Mutating an antibody Fv against mouse CEACAM5

Our target is the Ig-like V-type domain of the mouse cell adhesion molecule CEACAM5.

Target sequence: GESVLLLVHNLPKNLQSLFWYKGVIAEEKSELIQHIIATSSSLPGPAHSGRETVYSNGSLLLQRVMQNDTGFYTLLTMSTDLKDEIAHVQLQ

Starting Fv, numbered sequentially along each chain: VH: EVQLVQSGAEVKKPGSSVKVSCKASGYKFYKYAMHWVRQAPGQGLEWIGEIQTRDGEPKYNQKFKDRATLTVDKSTSTAYMELSSLRSEDTAVYYCARALGTYGDNALAVWGQGTLVTVSS VL: DIQMTQSPSSVSASVGDRVTITCKASQSIGDDFAWYQQKPGKSPKLLIYKTGNLFSGVPSRFSDSGSGTDFTLTISSLQPEDFATYFCQQAYSSPWTFGGGTKVEIK

The two are predicted to dock like this:
């Protein structure tokens, strides 16, 4: 039931937005939340549970963590230089 | 890496229809709108419309609204433009082009190679 | 529809020349604006968007200025690969519209 912060290092230059996914594959149905840099706003995805908060540094706060929340999370970053990047973070 | 590959050239008779495909690769297809632009020989560029790839919602240049149909197939990462009731003045190179971003940056960053559609009797 | 009036329609220039192309919108479009380069038989390529934002891979000799209705593209020192047709584009309102183009040719 505690909160966990999933940390991200080295966000790309010219970041436009970022997306968090449950699992190792960044597929639409697994999208948890999007964060838009220009407006500092977040939008829920199809897998959003209401427990997710994304910060502009890319970190994901997941509240009230349960055993079925364990596993990999995927961060997709989108930038205006056409170099979208993927990172994986494990919640244990 | 990011690529848009279009279907081949077509020769059509007046009154018929054409459907041009645009296969996307190297990025998450559902995150970027797809635009369609045409260029008649020796002429400038004309915007036909755009489609939101996530939900398939199109927006058309009113000039083409009654004849153009934009669709997407997310499972194959492919966008389609169909133009019906073809006339000789529809002879042009048709381009698909991906938006630069999903918010606030209204430009066309990646273009397909173009598809020549020739309408002649 | 917002009309984009581009001038000149062509310009003859030599390598090393400074080239200036203008584009005028029929109403204010803020900075919802872009410049494209097109070579014969090729697709357009994005150069600059939202005034002042050079697209990835575009050389620094390309710059632009303007807002509202009057926009300018400048090539500070023309190179052999810059001989092409240039188009401006507004994305302020639907339908998106393009200027008529400026062909930059070898003198």
């Amino acid at each position: 039931g505690e909160s966990v912060l999933l940390l991200v290092h080295n966000l790309p230059k010219n970041l436009q937005s970022l997306f968090w996914y449950k699992g190792v594959i960044a597929e639409e149905k697994s999208e948890l939340i999007q964060h838009i840099i220009a407006t500092s706003s977040s939008l829920p995805g199809p897998a959003h549970s209401g427990r997710e908060t994304v910060y502009s540094n890319g970190s994901l706060l997941l509240q009230r963590v349960m055993q079925n929340d364990t596993g990999f999370y995927t961060l997709l970053t989108m930038s205006t230089d056409l170099k979208d990047e993927i990172a994986h973070v494990q919640l244990q | 890496e990011v690529q848009l590959v279009q279907s081949g050239a077509e020769v059509k008779k007046p009154g018929s229809s054409v459907k041009v495909s645009c296969k996307a690769s190297g990025y998450k297809f559902y995150k970027y709108a797809m635009h369609w632009v045409r260029q008649a020989p020796g002429q400038g560029l004309e915007w036909i419309g755009e489609i939101q790839t996530r939900d398939g919602e199109p927006k058309y240049n009113q000039k083409f609204k009654d004849r153009a149909t934009l669709t997407v197939d997310k499972s194959t990462s492919t966008a389609y433009m169909e133009l019906s009731s073809l006339r000789s003045e529809d002879t042009a190179v048709y381009y698909c082009a991906r938006a630069l971003g999903t918010y606030g940056d209204n430009a066309l960053a990646v273009w397909g190679q173009g598809t020549l559609v020739t309408v002649s009797s | 529809d917002i009309q984009m009036t581009q001038s000149p329609s062509s310009v003859s220039a030599s390598v090393g020349d400074r080239v200036t192309i203008t584009c005028k919108a029929s109403q204010s479009i803020g900075d919802d604006f872009a410049w494209y380069q097109q070579k014969p038989g090729k697709s357009p390529k994005l150069l600059i968007y939202k005034t002042g934002n050079l697209f990835s891979g575009v050389p620094s000799r390309f710059s632009d200025s303007g807002s509202g209705t009057d926009f300018t593209l400048t090539i500070s020192s023309l190179q052999p690969e810059d001989f092409a047709t240039y188009f401006c584009q507004q994305a302020y309102s639907s339908p998106w519209t393009f200027g008529g183009g400026t062909k930059v040719e070898i003198k």

Every structure and outcome you will meet here is a computer prediction of binding, with nothing measured at the bench.

We begin with heavy-chain K31L/R54N, which ranks level with the starting design. In CDR-H1, K31 lies against target F19, L76 and M78, hydrogen-bonds to Y21 and forms a salt bridge with E31. In CDR-H2, R54 pairs with target E28 and E31. Both positive charges go, and with no reliable model of the new complex, we cannot say why that is tolerated. The start remains the current lead.

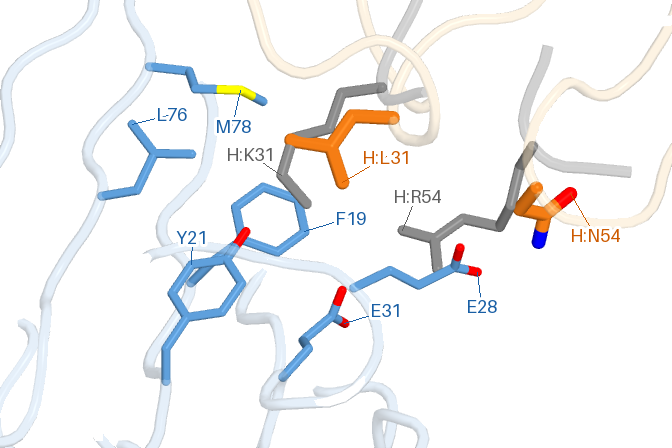
Heavy-chain K31L/R54N, with old side chains in gray, new ones in orange, and target residues including Y21, E28 and E31 in blue. Here and below, any dashes link polar atoms that lie close in one sampled model; some don't hold up in repeat predictions, and the text doesn't count them.

Next, heavy-chain R98L/T102Y with light-chain F55S ranks lower. In the lead, the backbone of T102 in CDR-H3 hydrogen-bonds to target Q16, and F55 in CDR-L2 rests on target L82, which R98 only grazes. Serine may cover that leucine poorly, or tyrosine may crowd the loop, but the mutant's placement is uncertain.

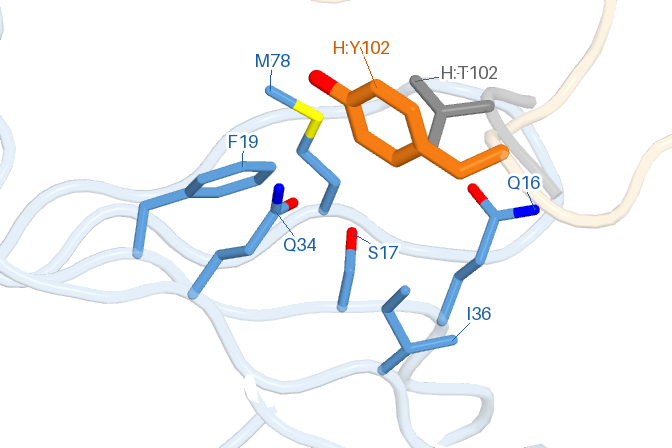
Heavy-chain T102Y beside target Q16, F19, Q34 and M78.

Pairing heavy-chain R54N with light-chain F55Y also lowers the ranking. Asparagine cannot keep the salt bridges to target E28 and E31, and tyrosine adds a polar hydroxyl to the ring that meets target L82. Either could matter, though the new contacts are unresolved and R54N was tolerated alongside K31L.

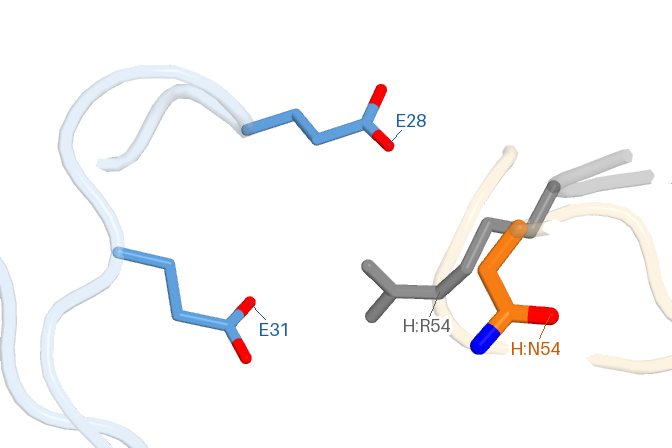
Heavy-chain R54N with target E28 and E31.

Heavy-chain K28G/L100I ranks below the lead. K28 touches target A26 and hydrogen-bonds to its backbone, while L100 just brushes target Q16 and T80. Without a dependable structure, we can only suspect the lost lysine side chain, a floppier CDR-H1, or isoleucine's branching close to the CDR-H3 backbone.

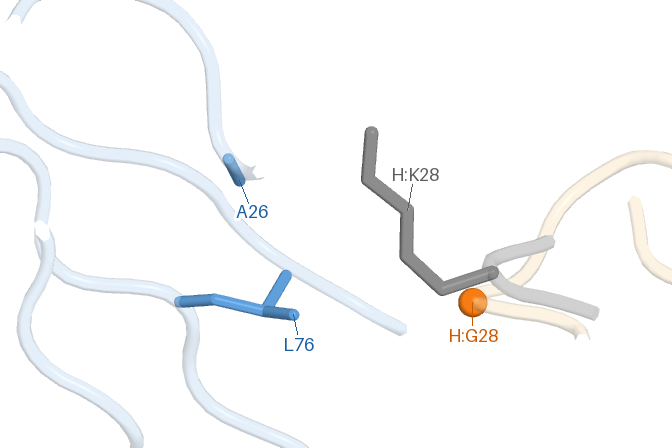
Heavy-chain K28G near target A26 and L76.

Now take heavy-chain Y30G with light-chain Y49V, which ranks lower. Y30 hydrogen-bonds to target Y21 and E31 and leans on E28, while the framework residue Y49 hydrogen-bonds to target T80. The mutant's pose is unclear, but neither replacement can make those side-chain bonds, a plausible cost.

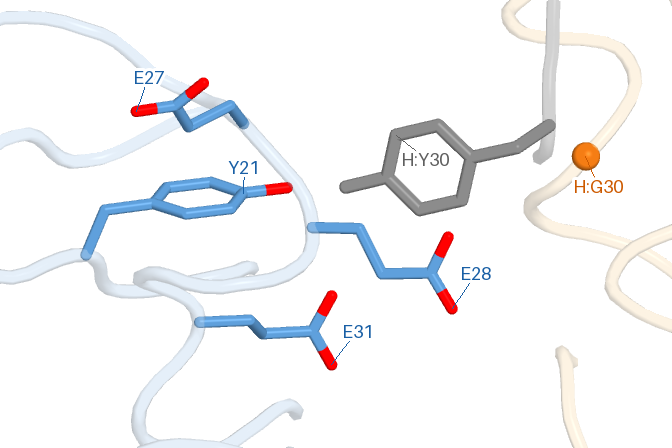
Heavy-chain Y30G among target Y21, E28 and E31.

With heavy-chain Y32D/V110L, the ranking is again lower. Y32 sits against target M78 and hydrogen-bonds to D84, and V110 contacts target L82. An aspartate might repel target D84, or the larger leucine might fit badly. We have no trustworthy geometry to decide.

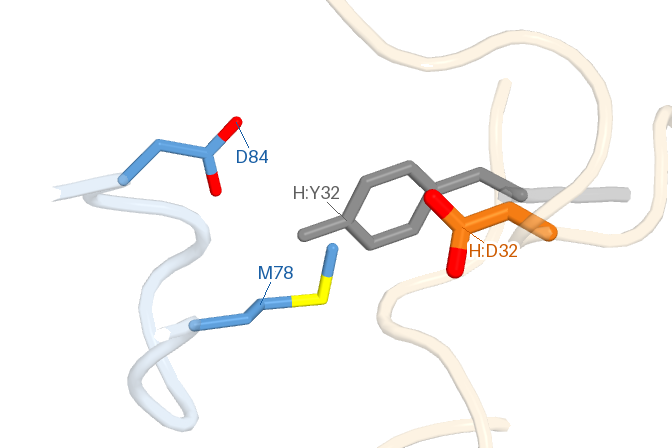
Heavy-chain Y32D with target M78 and D84.

Heavy-chain K31R/Y32D ranks about even with the current lead, which stays in place. So Y32D does not always bring a drop. Arginine keeps the positive charge that pairs with target E31 and might offset the aspartate, or V110L may have been the earlier problem. This complex is also too uncertain to tell us.

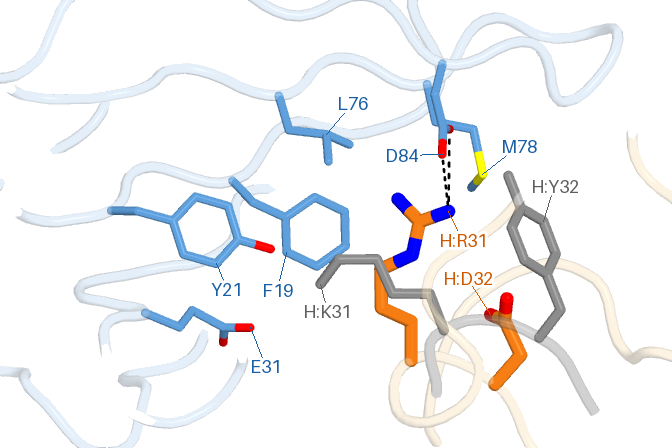
Heavy-chain K31R/Y32D near target Y21, E31, M78 and D84.

The heavy-chain mutant Y30H/K31Y/R98Y ranks lower. It alters both residues that bond to target Y21 and E31, removing the lysine's charge, and puts a ring where R98 skims target L82. Disrupting that polar network is a reasonable guess, although no firm pose emerges.

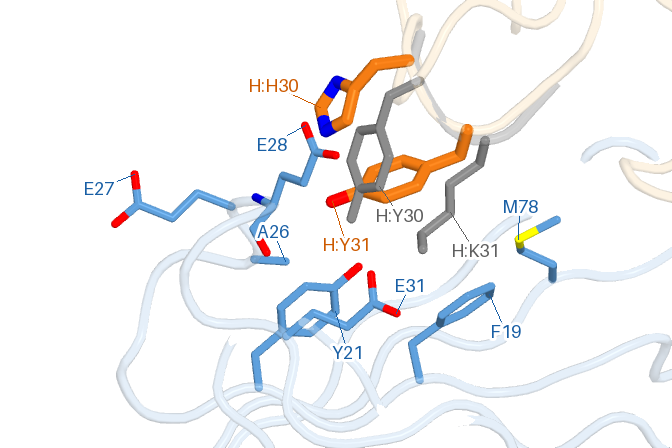
Heavy-chain Y30H/K31Y, overlaid on the earlier design's pose, near target F19, Y21, E28 and E31.

We turn to heavy-chain Y32H/G101L, which ranks far higher. Histidine keeps the contact with target M78 but gives up the bond to D84. Leucine packs against target Q16, which glycine hardly reached, and the neighboring L100 gains a backbone hydrogen bond to that glutamine. Meanwhile, heavy-chain V110 loses contact with target L82. Replacing a flexible glycine may steady CDR-H3 against the target, though we cannot credit either mutation alone. We carry both forward as the current lead.

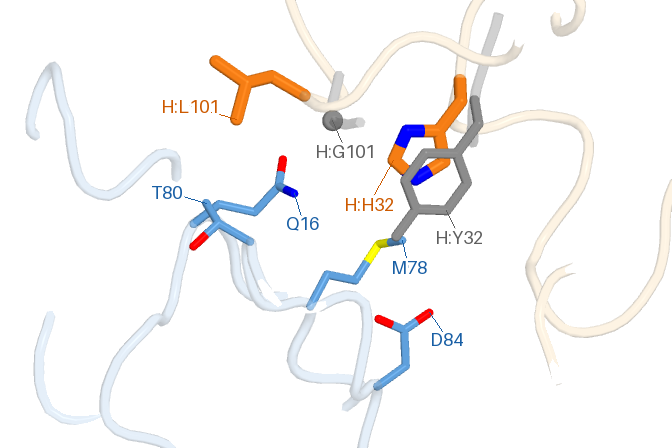
Heavy-chain Y32H/G101L with target Q16, M78, T80 and D84.

On this background, heavy-chain K28L/T102P/G104L ranks lower. Position 28 trades target A26 for L76, and position 104 makes no lasting contact either way. In the lead, T102 touches target F19 and M78 and hydrogen-bonds to Q34 and, through its backbone, Q16. Proline, lacking both a hydroxyl and a backbone NH, keeps only the packing. The bond from heavy-chain L100 to target Q16 disappears too, so lost hydrogen bonding is a likely explanation.

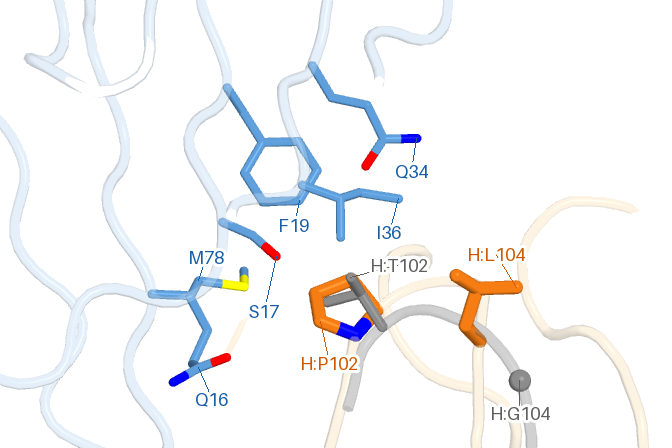
Heavy-chain T102P/G104L beside target Q16, F19, Q34 and M78.

Heavy-chain K31P/T102P/N106Y ranks far lower, with no well-defined complex. N106 has no stable target contact to lose. The prolines, however, remove the groups through which K31 bonds to target Y21 and E31, and T102 to target Q34. Disturbing two loops at once may be too much.

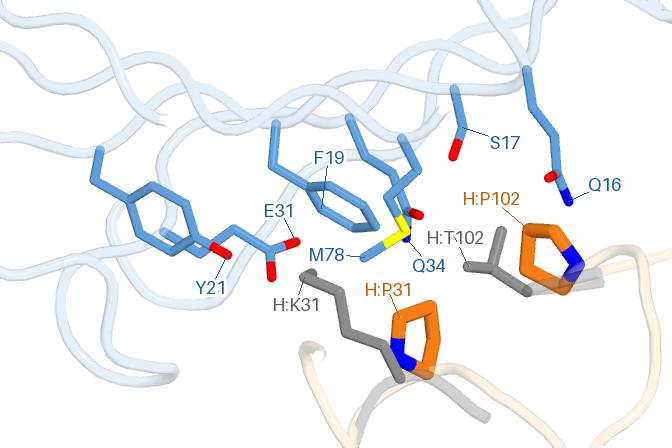
Heavy-chain K31P/T102P among target Q16, Y21, E31 and Q34.

For heavy-chain K31P/Y103G/G104L, the ranking is also far lower. Besides losing the lysine, we strip away the ring that rests on target I36 and shift a glycine within CDR-H3. That could cost packing and reshape the loop, although the prediction leaves the new arrangement unsettled.

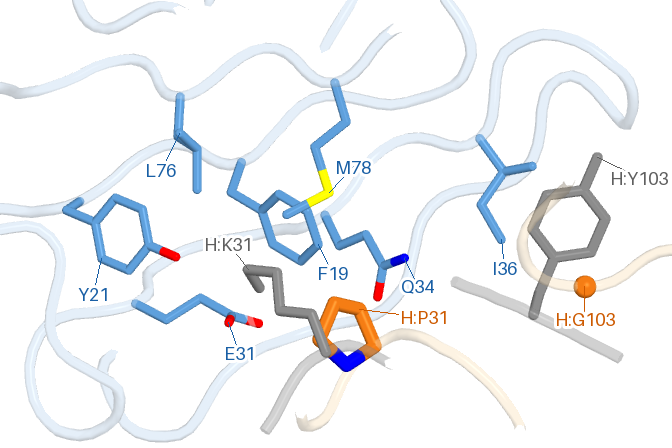
Heavy-chain K31P/Y103G near target F19, Y21, E31 and I36.

Then comes heavy-chain K28P/L101G/T102P, which ranks far below the lead. It removes the lysine that reaches target A26, takes back the leucine on target Q16 and again replaces the hydrogen-bonding threonine. We cannot place this mutant reliably, but a loosened CDR-H3 would fit the result.

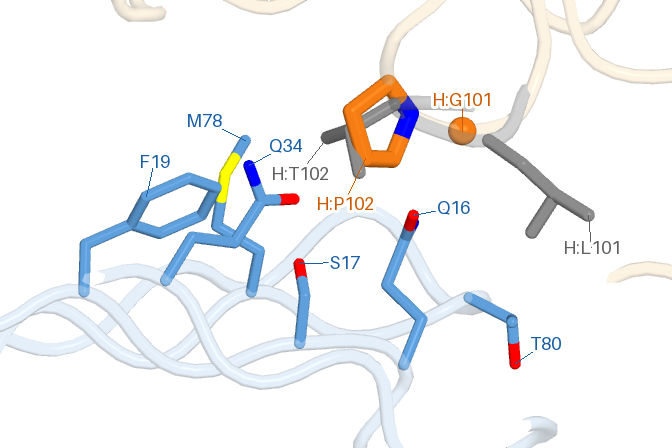
Heavy-chain L101G/T102P, overlaid on the earlier design's pose, with target Q16, Q34, M78 and T80.

Heavy-chain K31R/L100I ranks lower. Arginine lies against target F19 and L76 but misses the lysine's bonds to Y21 and E31. Isoleucine gives up both the backbone bond to target Q16 and the contact with T80. Heavy-chain T102 loses its bond to Q16 as well, and a new contact between heavy-chain Y103 and target L43 apparently does not compensate. Even conservative mutations can undo several interactions.

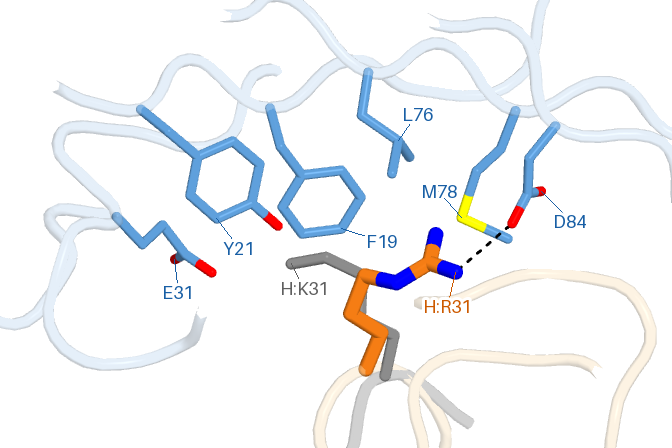
Heavy-chain K31R beside target F19, Y21, E31 and L76.

Now consider heavy-chain K28L/K31P/T53V, which ranks far higher and becomes the current lead. L28 leaves target A26 for L76, and P31 packs against target F19 and M78 without the lysine's polar bonds. Position 53 has no persistent target contact before or after. Heavy-chain Y30 gains packing with target Y21 and E31, while heavy-chain R54 loses its salt bridge to target E28.

A more nonpolar CDR-H1 plausibly suits this hydrophobic patch on the target's strands. We saw K28L and K31P in lower-ranked mutants, but always with T102P or Y103G, which suggests that the trouble there lay in CDR-H3. Still, none of these three mutations is tested alone, and V53 could contribute indirectly.

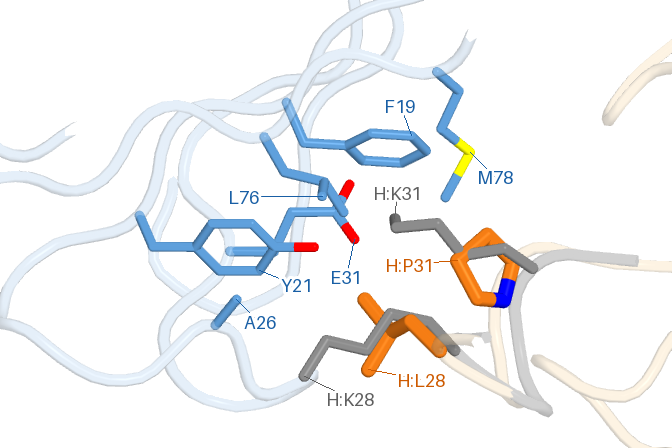
Heavy-chain K28L/K31P with target F19, A26, L76 and M78.

That makes heavy-chain K28L/K31P/Y32H/T53V/G101L, with an unchanged light chain, our best design overall. It ranks far higher than the start in predicted binding, and its interface is modelled with confidence.

Final sequence: VH: EVQLVQSGAEVKKPGSSVKVSCKASGYLFYPHAMHWVRQAPGQGLEWIGEIQVRDGEPKYNQKFKDRATLTVDKSTSTAYMELSSLRSEDTAVYYCARALLTYGDNALAVWGQGTLVTVSS VL: DIQMTQSPSSVSASVGDRVTITCKASQSIGDDFAWYQQKPGKSPKLLIYKTGNLFSGVPSRFSDSGSGTDFTLTISSLQPEDFATYFCQQAYSSPWTFGGGTKVEIK

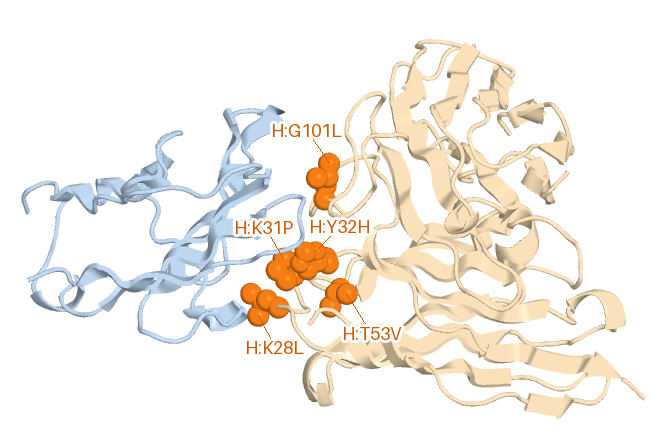
The whole final complex, with the target pale blue, the binder pale orange and side chains that differ from the start as orange spheres.

So what does this target want? The predictions favor covering target F19, L76 and M78 with nonpolar side chains at heavy-chain 28 and 31, here leucine and proline, and a ring such as histidine at 32. Beside that patch, they retain heavy-chain Y30 bonding to target Y21 and E31, and positive heavy-chain R54 and K74 facing target E31 and E28, respectively.

In CDR-H3, they favor leucines at 100 and 101, threonine at 102 and an aromatic ring at 103. Together these provide two backbone hydrogen bonds to target Q16, a bond to Q34, and packing against Q16, I36, A38 and T80. Light-chain Y49, F55 and S56 complete the interface with a hydroxyl for target T80, a hydrophobic ring for L82 and a small side chain against D81.

With the caution that every mutation came in company, the predictions argue against proline or tyrosine at heavy-chain 102, isoleucine at 100, glycine in place of contacting side chains, and replacing heavy-chain Y30 or light-chain Y49 and F55.